Student: What surface does the binder cover on this target, a redoxin domain-containing protein from the Parcubacteria group?

Tutor: A patch of helix and neighbouring loops, mixing hydrophobic, polar and charged side chains. Every structure and outcome here is computed, with nothing measured in a lab.

Student: The target is: MRAPEFITDGEKWLNSEPLKLADLKGKVVLIKFWTFMCSWCQQDLPGIMEIEKKYKDRGLIVLGVHSPETTFERDIEALKKQMKVLKVDFPVLTDNARQNWKAYKVENWPAYYLIDKNGDIVFNILGPGVEGQLEEEVKKLI

The starting binder, a 74-residue minibinder, is: NNGGEPITIDVDALKTFAQIKDALRRLLAVMRDSDYRKYIKQRIRDADASERAGDVEMLREFRAFIRFMTDPAN

The predicted pose of the binder on its target:
């Protein structure tokens, strides 16, 4: 299934310039849907960043979509603070209106979507504790 | 890390806006991180507004916030 292009109206990119999935064809893209008060989302972060580090030079792009659970999590300055605390270094798109959440039909946090070089979603899984399985799927695609 | 002395709050026991505001004021009294202090102050104002609006659904969100602010991992 073709990955929905990011919906960015009223949203911001953190840790990068704006990105489009259409411009990332030829790369494998791992998307993490998360929110910063979610302890399960925090559990997976070190493992996801290790995967990013291992495979970025082989064509992997890791992106976060921050889709709030609560109204406090819509506060972008609080998100920036927590990204520093959690040492999140991959690009993050804010999803305060949950438009990307709806477009990807996300059901819970954290959720991971793996997009192949053609721009198609080929695997998705709910965390936590799925870093090993995600790495195996990434290796199949790069 | 909330930047202050440890405080124990039984979050699941917080059932009313008055209890929520009391817990937030107790947290503010020991919180030293300037950003977290701003967030707590705003949450007190939000709890006042939710109480006036009768928005009891917000009680769950205020409990989640207090749980987050008292988590030693933060």
């Amino acid at each position: 299934m073709r990955a929905p292009e990011f919906i960015t109206d009223g949203e911001k990119w953190l840790n990068s310039e704006p990105l489009k999935l259409a411009d990332l064809k030829g790369k494998v893209v791992l998307i993490k849907f998360w929110t910063f008060m979610c302890s399960w989302c925090q559990q997976d972060l070190p493992g996801i960043m290790e995967i990013e580090k291992k495979y970025k030079d082989r064509g992997l792009i890791v992106l976060g979509v921050h889709s709030p659970e609560t109204t406090f999590e819509r506060d972008i300055e609080a998100l920036k603070k927590q990204m520093k605390v959690l040492k999140v270094d991959f690009p993050v798109l804010t999803d305060n209106a949950r438009q990307n959440w709806k477009a990807y039909k996300v059901e819970n946090w954290p959720a991971y979507y793996l997009i192949d070089k053609n721009g198609d979603i080929v695997f998705n899984i709910l965390g936590p504790g799925v870093e090993g399985q995600l790495e195996e799927e990434v290796k199949k695609l790069i | 890390n909330n930047g202050g002395e440890p405080i124990t709050i039984d979050v699941d026991a917080l059932k009313t806006f008055a209890q929520i505001k009391d817990a937030l004021r107790r947290l503010l009294a020991v919180m030293r991180d300037s950003d977290y202090r701003k967030y707590i102050k705003q949450r007190i104002r939000d709890a006042d507004a939710s109480e006036r609006a009768g928005d009891v659904e917000m009680l769950r969100e205020f409990r989640a916030f207090i749980r987050f602010m008292t988590d030693p991992a933060n």

Each round makes swaps in the current lead, initially this binder. Round one is Y39→L/F68→H. Y39, in the binder's second helix, rests on target F72, A78 and K81; F68, in its third, lies against target F36, M37 and Q82. My colleague expects weaker binding. Do you?

Tutor: Yes, predicted binding is far weaker, with no reliable docking arrangement. Two large hydrophobic rings give way to a smaller aliphatic group and a polar ring, probably costing burial, though the blame cannot be divided.

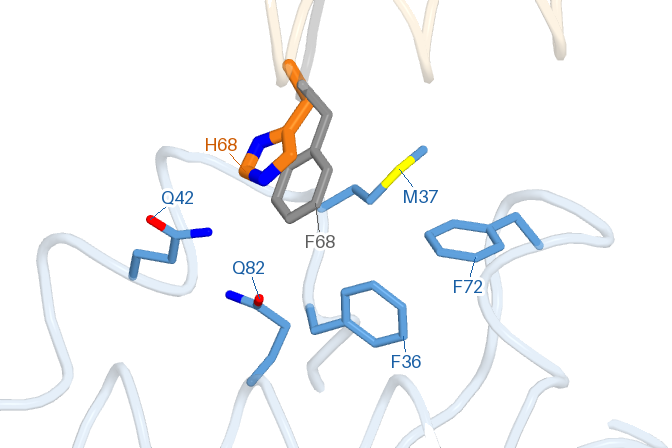
F68→H overlaid on the earlier pose near target F36, M37 and Q82, with the old side chain gray, the new one orange and target residues blue. Each close-up shows one of several predicted models, with close polar atoms joined by dashes; the text counts only contacts that most of the models share.

Student: Would you expect Y39→M/F68→L, replacing those same contacts, to destabilise the complex?

Tutor: Yes, severely; the model again cannot place the binder with certainty. Both replacements are hydrophobic, so greasiness alone seems insufficient for this pair.

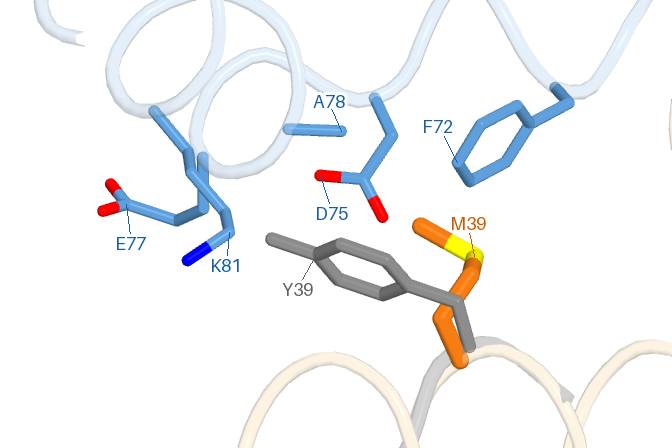
Y39→M overlaid on the earlier pose near target F72, A78 and K81.

Student: Binder Y36 leans on target K81 and hydrogen-bonds to Q82. Binder E61 touches target T70 and T71, hydrogen-bonding to T71's side chain and backbone. What's the outcome of Y36→M/E61→Q?

Tutor: A large predicted reduction in binding, leaving the pose uncertain. Methionine lacks the hydroxyl, and glutamine trades a charged acceptor for a neutral amide. Either could matter.

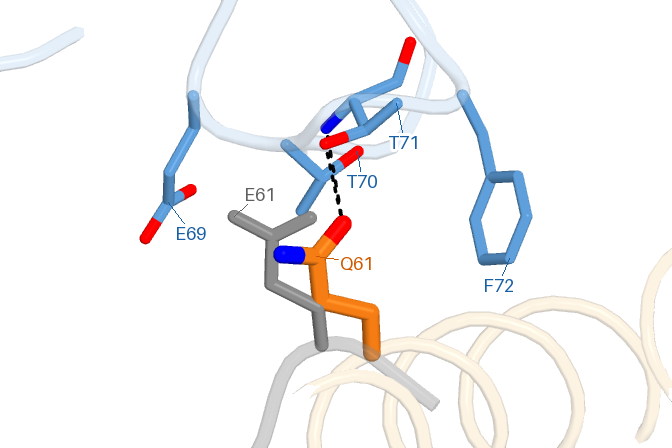
E61→Q beside target E69, T70, T71 and F72.

Student: Any benefit from D35→G/E61→L? Binder D35 lies against target K81 in a salt bridge, and E61 holds T71.

Tutor: None. It's a major predicted liability, with no dependable pose. Neither new side chain can make those polar bonds, and glycine may also loosen the helix.

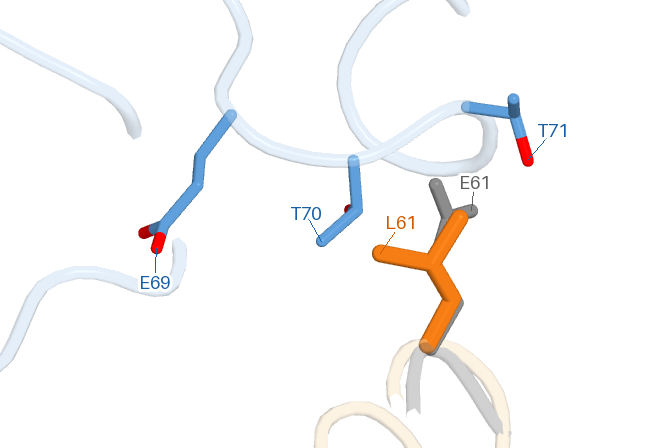
E61→L overlaid on the earlier pose near target E69, T70 and T71.

Student: Binder N1 has no lasting target contact, and A64, in the third helix, just grazes target M37. Is my colleague right that N1→S/A64→M binds more poorly?

Tutor: No, it is predicted to bind more strongly and becomes the current lead. M64 reaches target E69 and T70, while S1 stays unengaged and binder Y39 leaves K81. The longer side chain plausibly fills spare room, though it isn't tested alone.

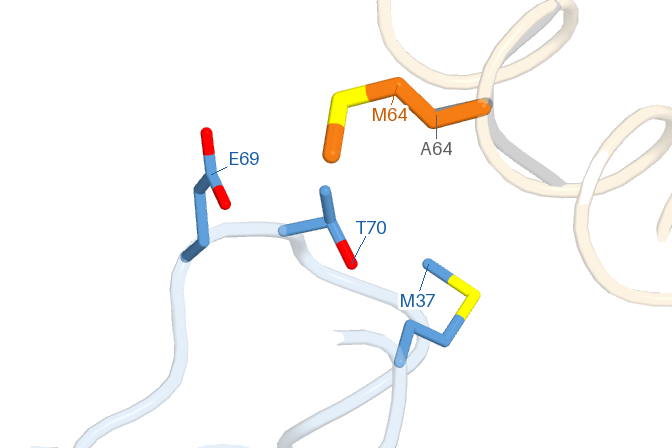
A64→M beside target M37, E69 and T70.

Student: In this lead, binder D33, in a loop, forms a salt bridge with target K81, and binder R60 forms one with target E69. Would D33→T/R60→D destabilise the complex?

Tutor: Yes, the predicted loss is large. Both bridges vanish, and D60 may repel E69. Binder Y39 gains a hydrogen bond to the target's A78 backbone and binder M69 meets target F72, apparently without compensating.

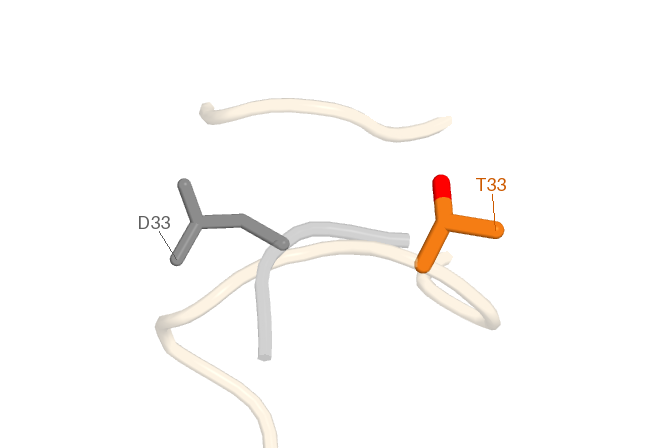
D33→T, with the old binder overlaid on the new pose and no target residue close enough to draw.

Student: What comes of R43→Q/A49→E, both in the second helix? R43 hydrogen-bonds to target T71; A49 makes no steady contact.

Tutor: A predicted improvement, so both swaps join the lead. Q43 only brushes target F72, E49 makes no steady contact, and binder Y39 regains K81. The arginine's hydrogen bond seems dispensable, but the contacts don't clearly explain the gain.

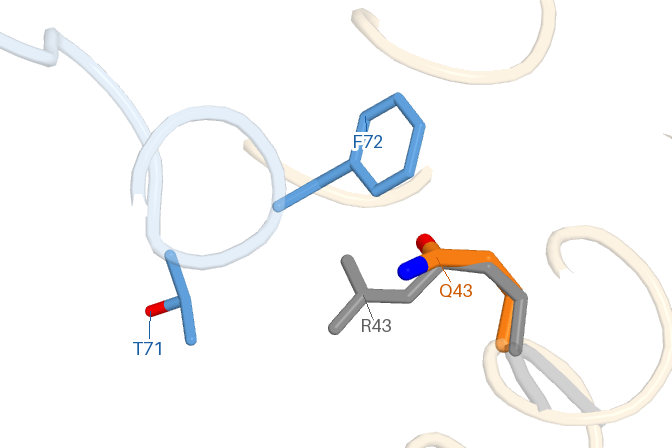
R43→Q beside target T71 and F72.

Student: Any benefit from R60→K/M64→R? R60 pairs with target E69, and M64 rests on E69 and T70.

Tutor: None; predicted binding falls. K60 disengages, while R64 takes over the E69 salt bridge and touches T70. Relocating the bridge may not make up for losing methionine's packing against E69.

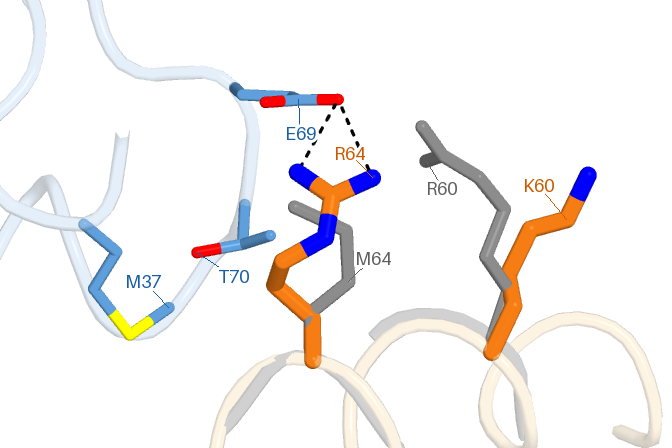
M64→R and R60→K beside target M37, E69 and T70.

Student: Binder Q43 skims target F72, and F68 sits against target F36, M37 and Q82. My colleague expects Q43→F/F68→Q to weaken binding. Your opinion?

Tutor: The prediction agrees, by a wide margin, and yields no trustworthy pose. An amide probably suits F36 and M37 poorly, though the new ring at 43 could also contribute.

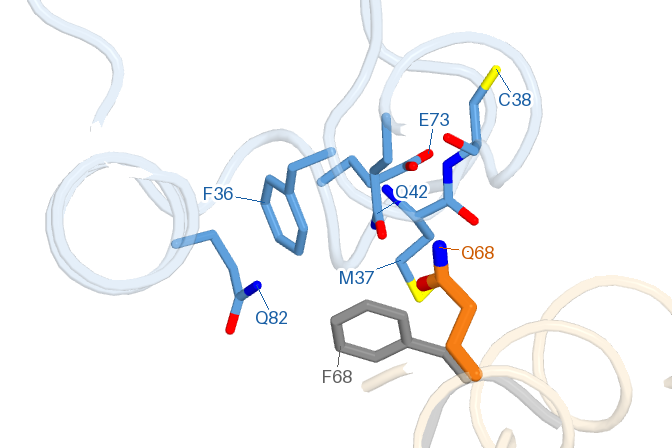
F68→Q overlaid on the earlier pose near target F36, M37 and Q82.

Student: Would E61→S/F68→V destabilise the complex? Those positions hold the target's T70 and T71, and its F36, M37 and Q82, respectively.

Tutor: Yes, greatly, in the prediction, and the docking is unresolved. Both replacements are probably too short to reach those partners.

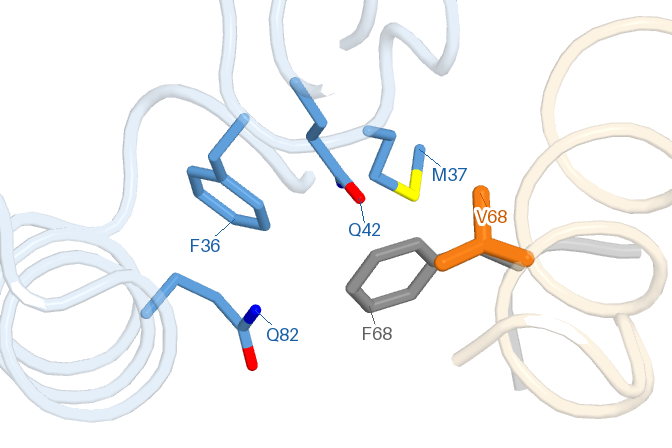
F68→V overlaid on the earlier pose near target F36, M37 and Q82.

Student: What's the outcome of F68→L alone, where the ring meets target F36, M37 and Q82?

Tutor: A large predicted reduction, with no settled pose. This isolates position 68: even hydrophobic leucine cannot stand in. The patch likely needs a broad, flat, nonpolar surface, which also fits the histidine, glutamine and valine variants.

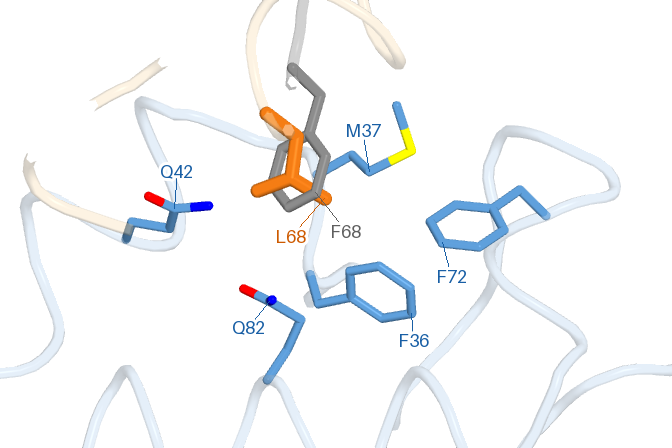
F68→L beside target F36, M37, F72 and Q82.

Student: Any benefit from S34→K? This second-helix serine has no persistent target contact.

Tutor: No predicted benefit or harm, so the lead stays. K34 finds no partner either, and presumably faces solvent.

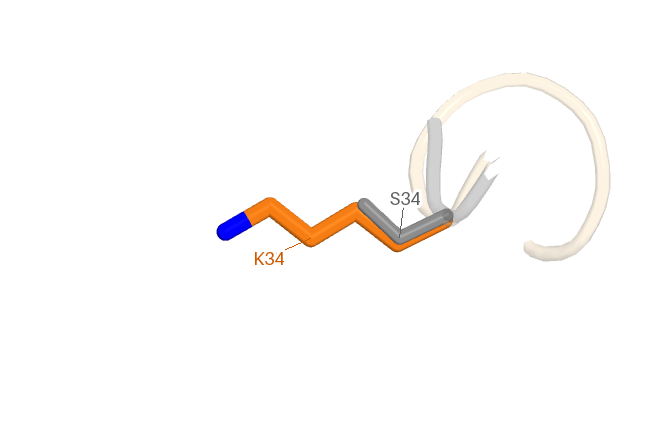
S34→K, with no target residue close enough to draw.

Student: Binder E61 touches target T70 and hydrogen-bonds to T71. Does E61→R bind more poorly, as my colleague thinks?

Tutor: Yes, far more poorly, by prediction. R61 still touches T70, but the T71 bonds disappear. Binder D35 and Y39 lose packing on target K81, and Y36 loses its bond to Q82, although F68 gains target F72. Arginine cannot accept hydrogen bonds as a carboxylate does, and losing that anchor may shift the whole binder.

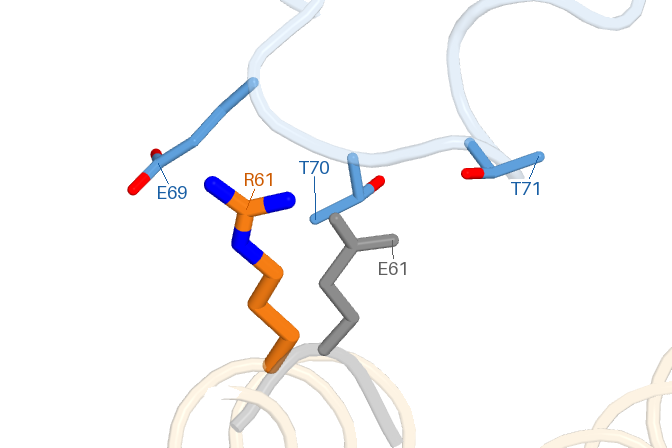
E61→R beside target E69, T70 and T71.

Student: Binder F65, in the third helix, lies on target F72. Would F65→Y destabilise the complex?

Tutor: Yes, the modelled complex is less stable. Y65 keeps the F72 contact, but binder Y39 loses K81. Perhaps the added hydroxyl fits awkwardly; the contacts don't settle it.

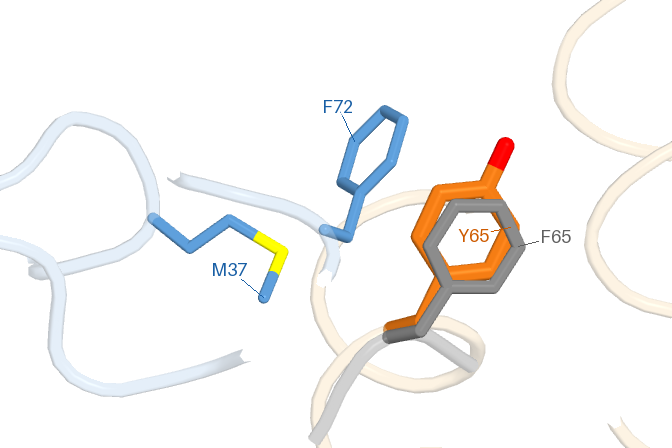
F65→Y beside target M37 and F72.

Student: What comes of D35→P, where the aspartate nestles against target K81 in a salt bridge?

Tutor: A large predicted drop in binding. P35 scarcely reaches K81, and binder D33 and Y39 lose it too. Y39 instead touches and hydrogen-bonds to target D75, and F68 picks up target F72. The missing charge probably hurts, as it may with glycine, and proline could also distort the helix's start.

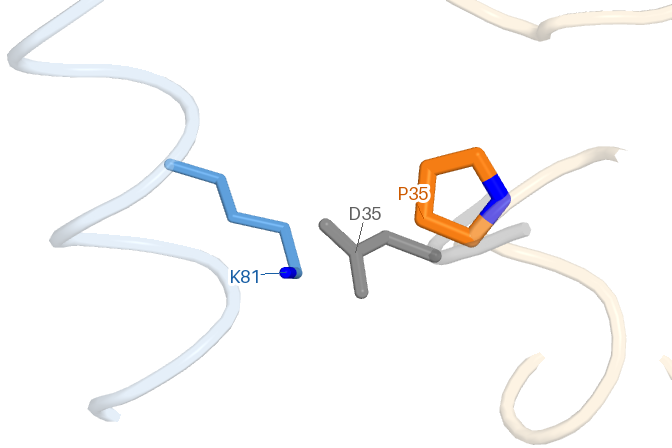
D35→P beside target K81.

Student: Any benefit from D22→S/I44→L, in the first and second helices? Neither residue steadily touches the target.

Tutor: No benefit and no harm is predicted, and neither swap is kept. Both replacements stay out of the interface, which probably explains the tolerance.

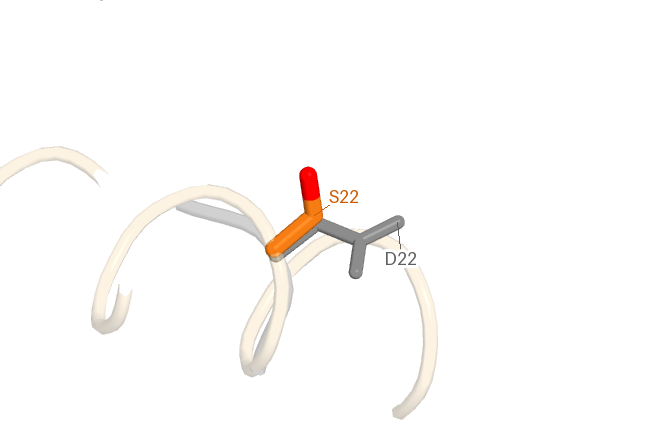
D22→S, with no target residue close enough to draw.

Student: Binder Y36 rests on target K81 and hydrogen-bonds to Q82. My colleague expects Y36→W to weaken binding. Is that so?

Tutor: Yes, predicted binding is weaker. W36 touches target F72 and K81 but loses the Q82 bond, while binder Y39 trades K81 for a hydrogen bond to A78's backbone. Extra ring area seems a poor substitute for a well-placed hydroxyl, which methionine also lacks.

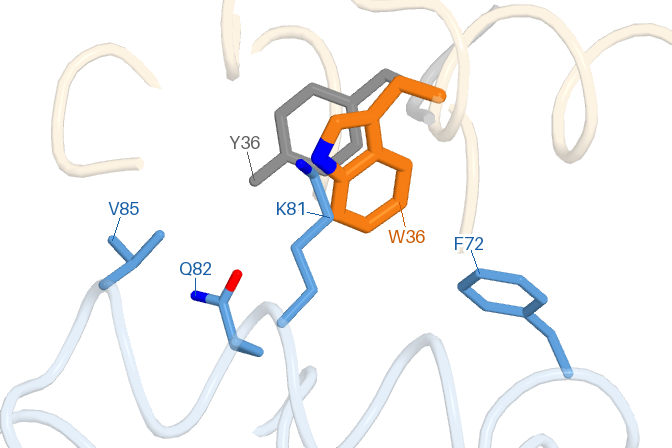
Y36→W beside target F72, K81, Q82 and V85.

Student: Binder P72, near the end of the third helix, has no regular target contact. Would P72→I destabilise the complex?

Tutor: No, the complex is predicted to be stabilised, and this becomes the current lead. I72 lightly touches target Q82, and binder Y39 lets go of K81. So faint a contact explains little; removing proline may help the helix that carries F68.

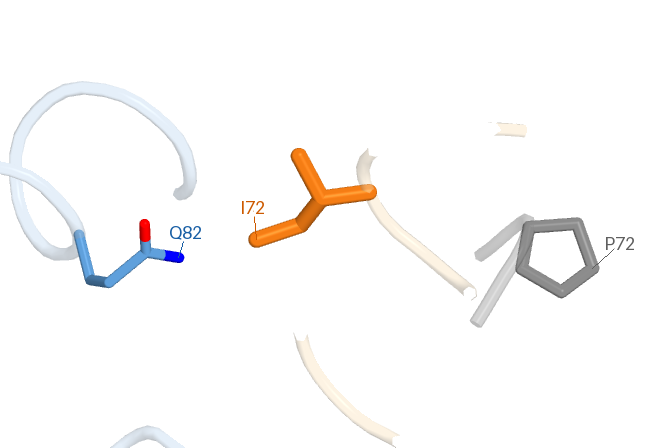
P72→I near target Q82, with the old binder overlaid on the new pose.

Student: What's the outcome of E61→Y/M64→I? E61 touches target T70 and bonds to T71; M64 covers target E69 and T70.

Tutor: A predicted reduction. Y61 lies on target E69 and T70 and hydrogen-bonds to E69's backbone. I64 touches those two and target M37, which binder F65 now reaches too. The added packing probably cannot replace the T71 bonds, though the swaps aren't separated.

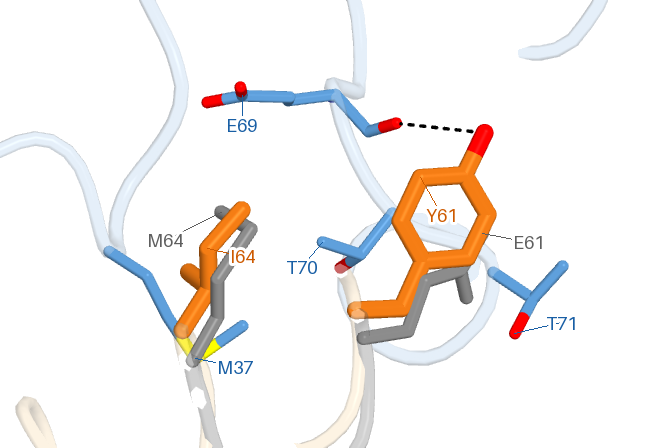
E61→Y and M64→I beside target M37, E69, T70 and T71.

Student: Which design comes out best overall?

Tutor: The one carrying N1→S/R43→Q/A49→E/A64→M/P72→I. Its interface is modelled with confidence, and its predicted binding is far better than the starting binder's.

Its sequence is: SNGGEPITIDVDALKTFAQIKDALRRLLAVMRDSDYRKYIKQQIRDADESERAGDVEMLREFRMFIRFMTDIAN

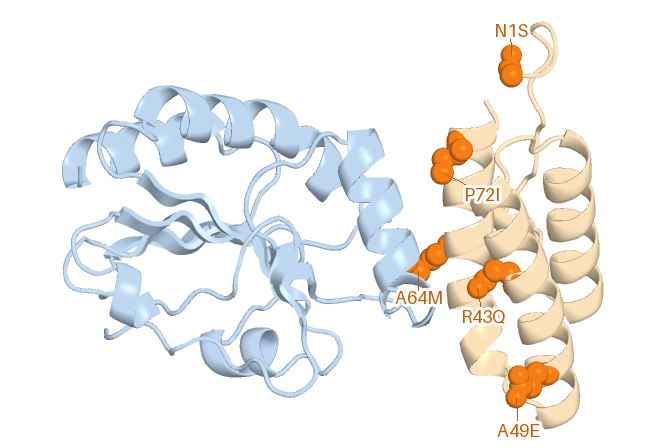
The final complex, with the target pale blue, the binder pale orange and side chains that differ from the start as orange spheres.

Student: So what does this target want from a binder?

Tutor: The predictions favor aromatic packing framed by well-placed polar groups. Single swaps support phenylalanine at binder 68, against target F36, M37, F72 and Q82; glutamate at 61, accepting hydrogen bonds from target T71; and aspartate at 35, pairing with target K81. They also favor tyrosine at 36, bonding to target Q82, phenylalanine at 65, on target F72, and isoleucine over proline at 72.

Evidence from paired swaps is less direct. It favors keeping binder Y39 on target F72 and A78, D33 opposite target K81, R60 opposite target E69, and methionine at 64 over target E69 and T70. Y39's contact with K81 comes and goes as designs improve, so it seems optional.

The predictions argue against shrinking F68 or making it polar, removing the acids at 35 and 61, and enlarging the aromatics at 36 and 65. Here, added contacts do not appear to repay the loss of a well-placed hydrogen bond at 36 or 61.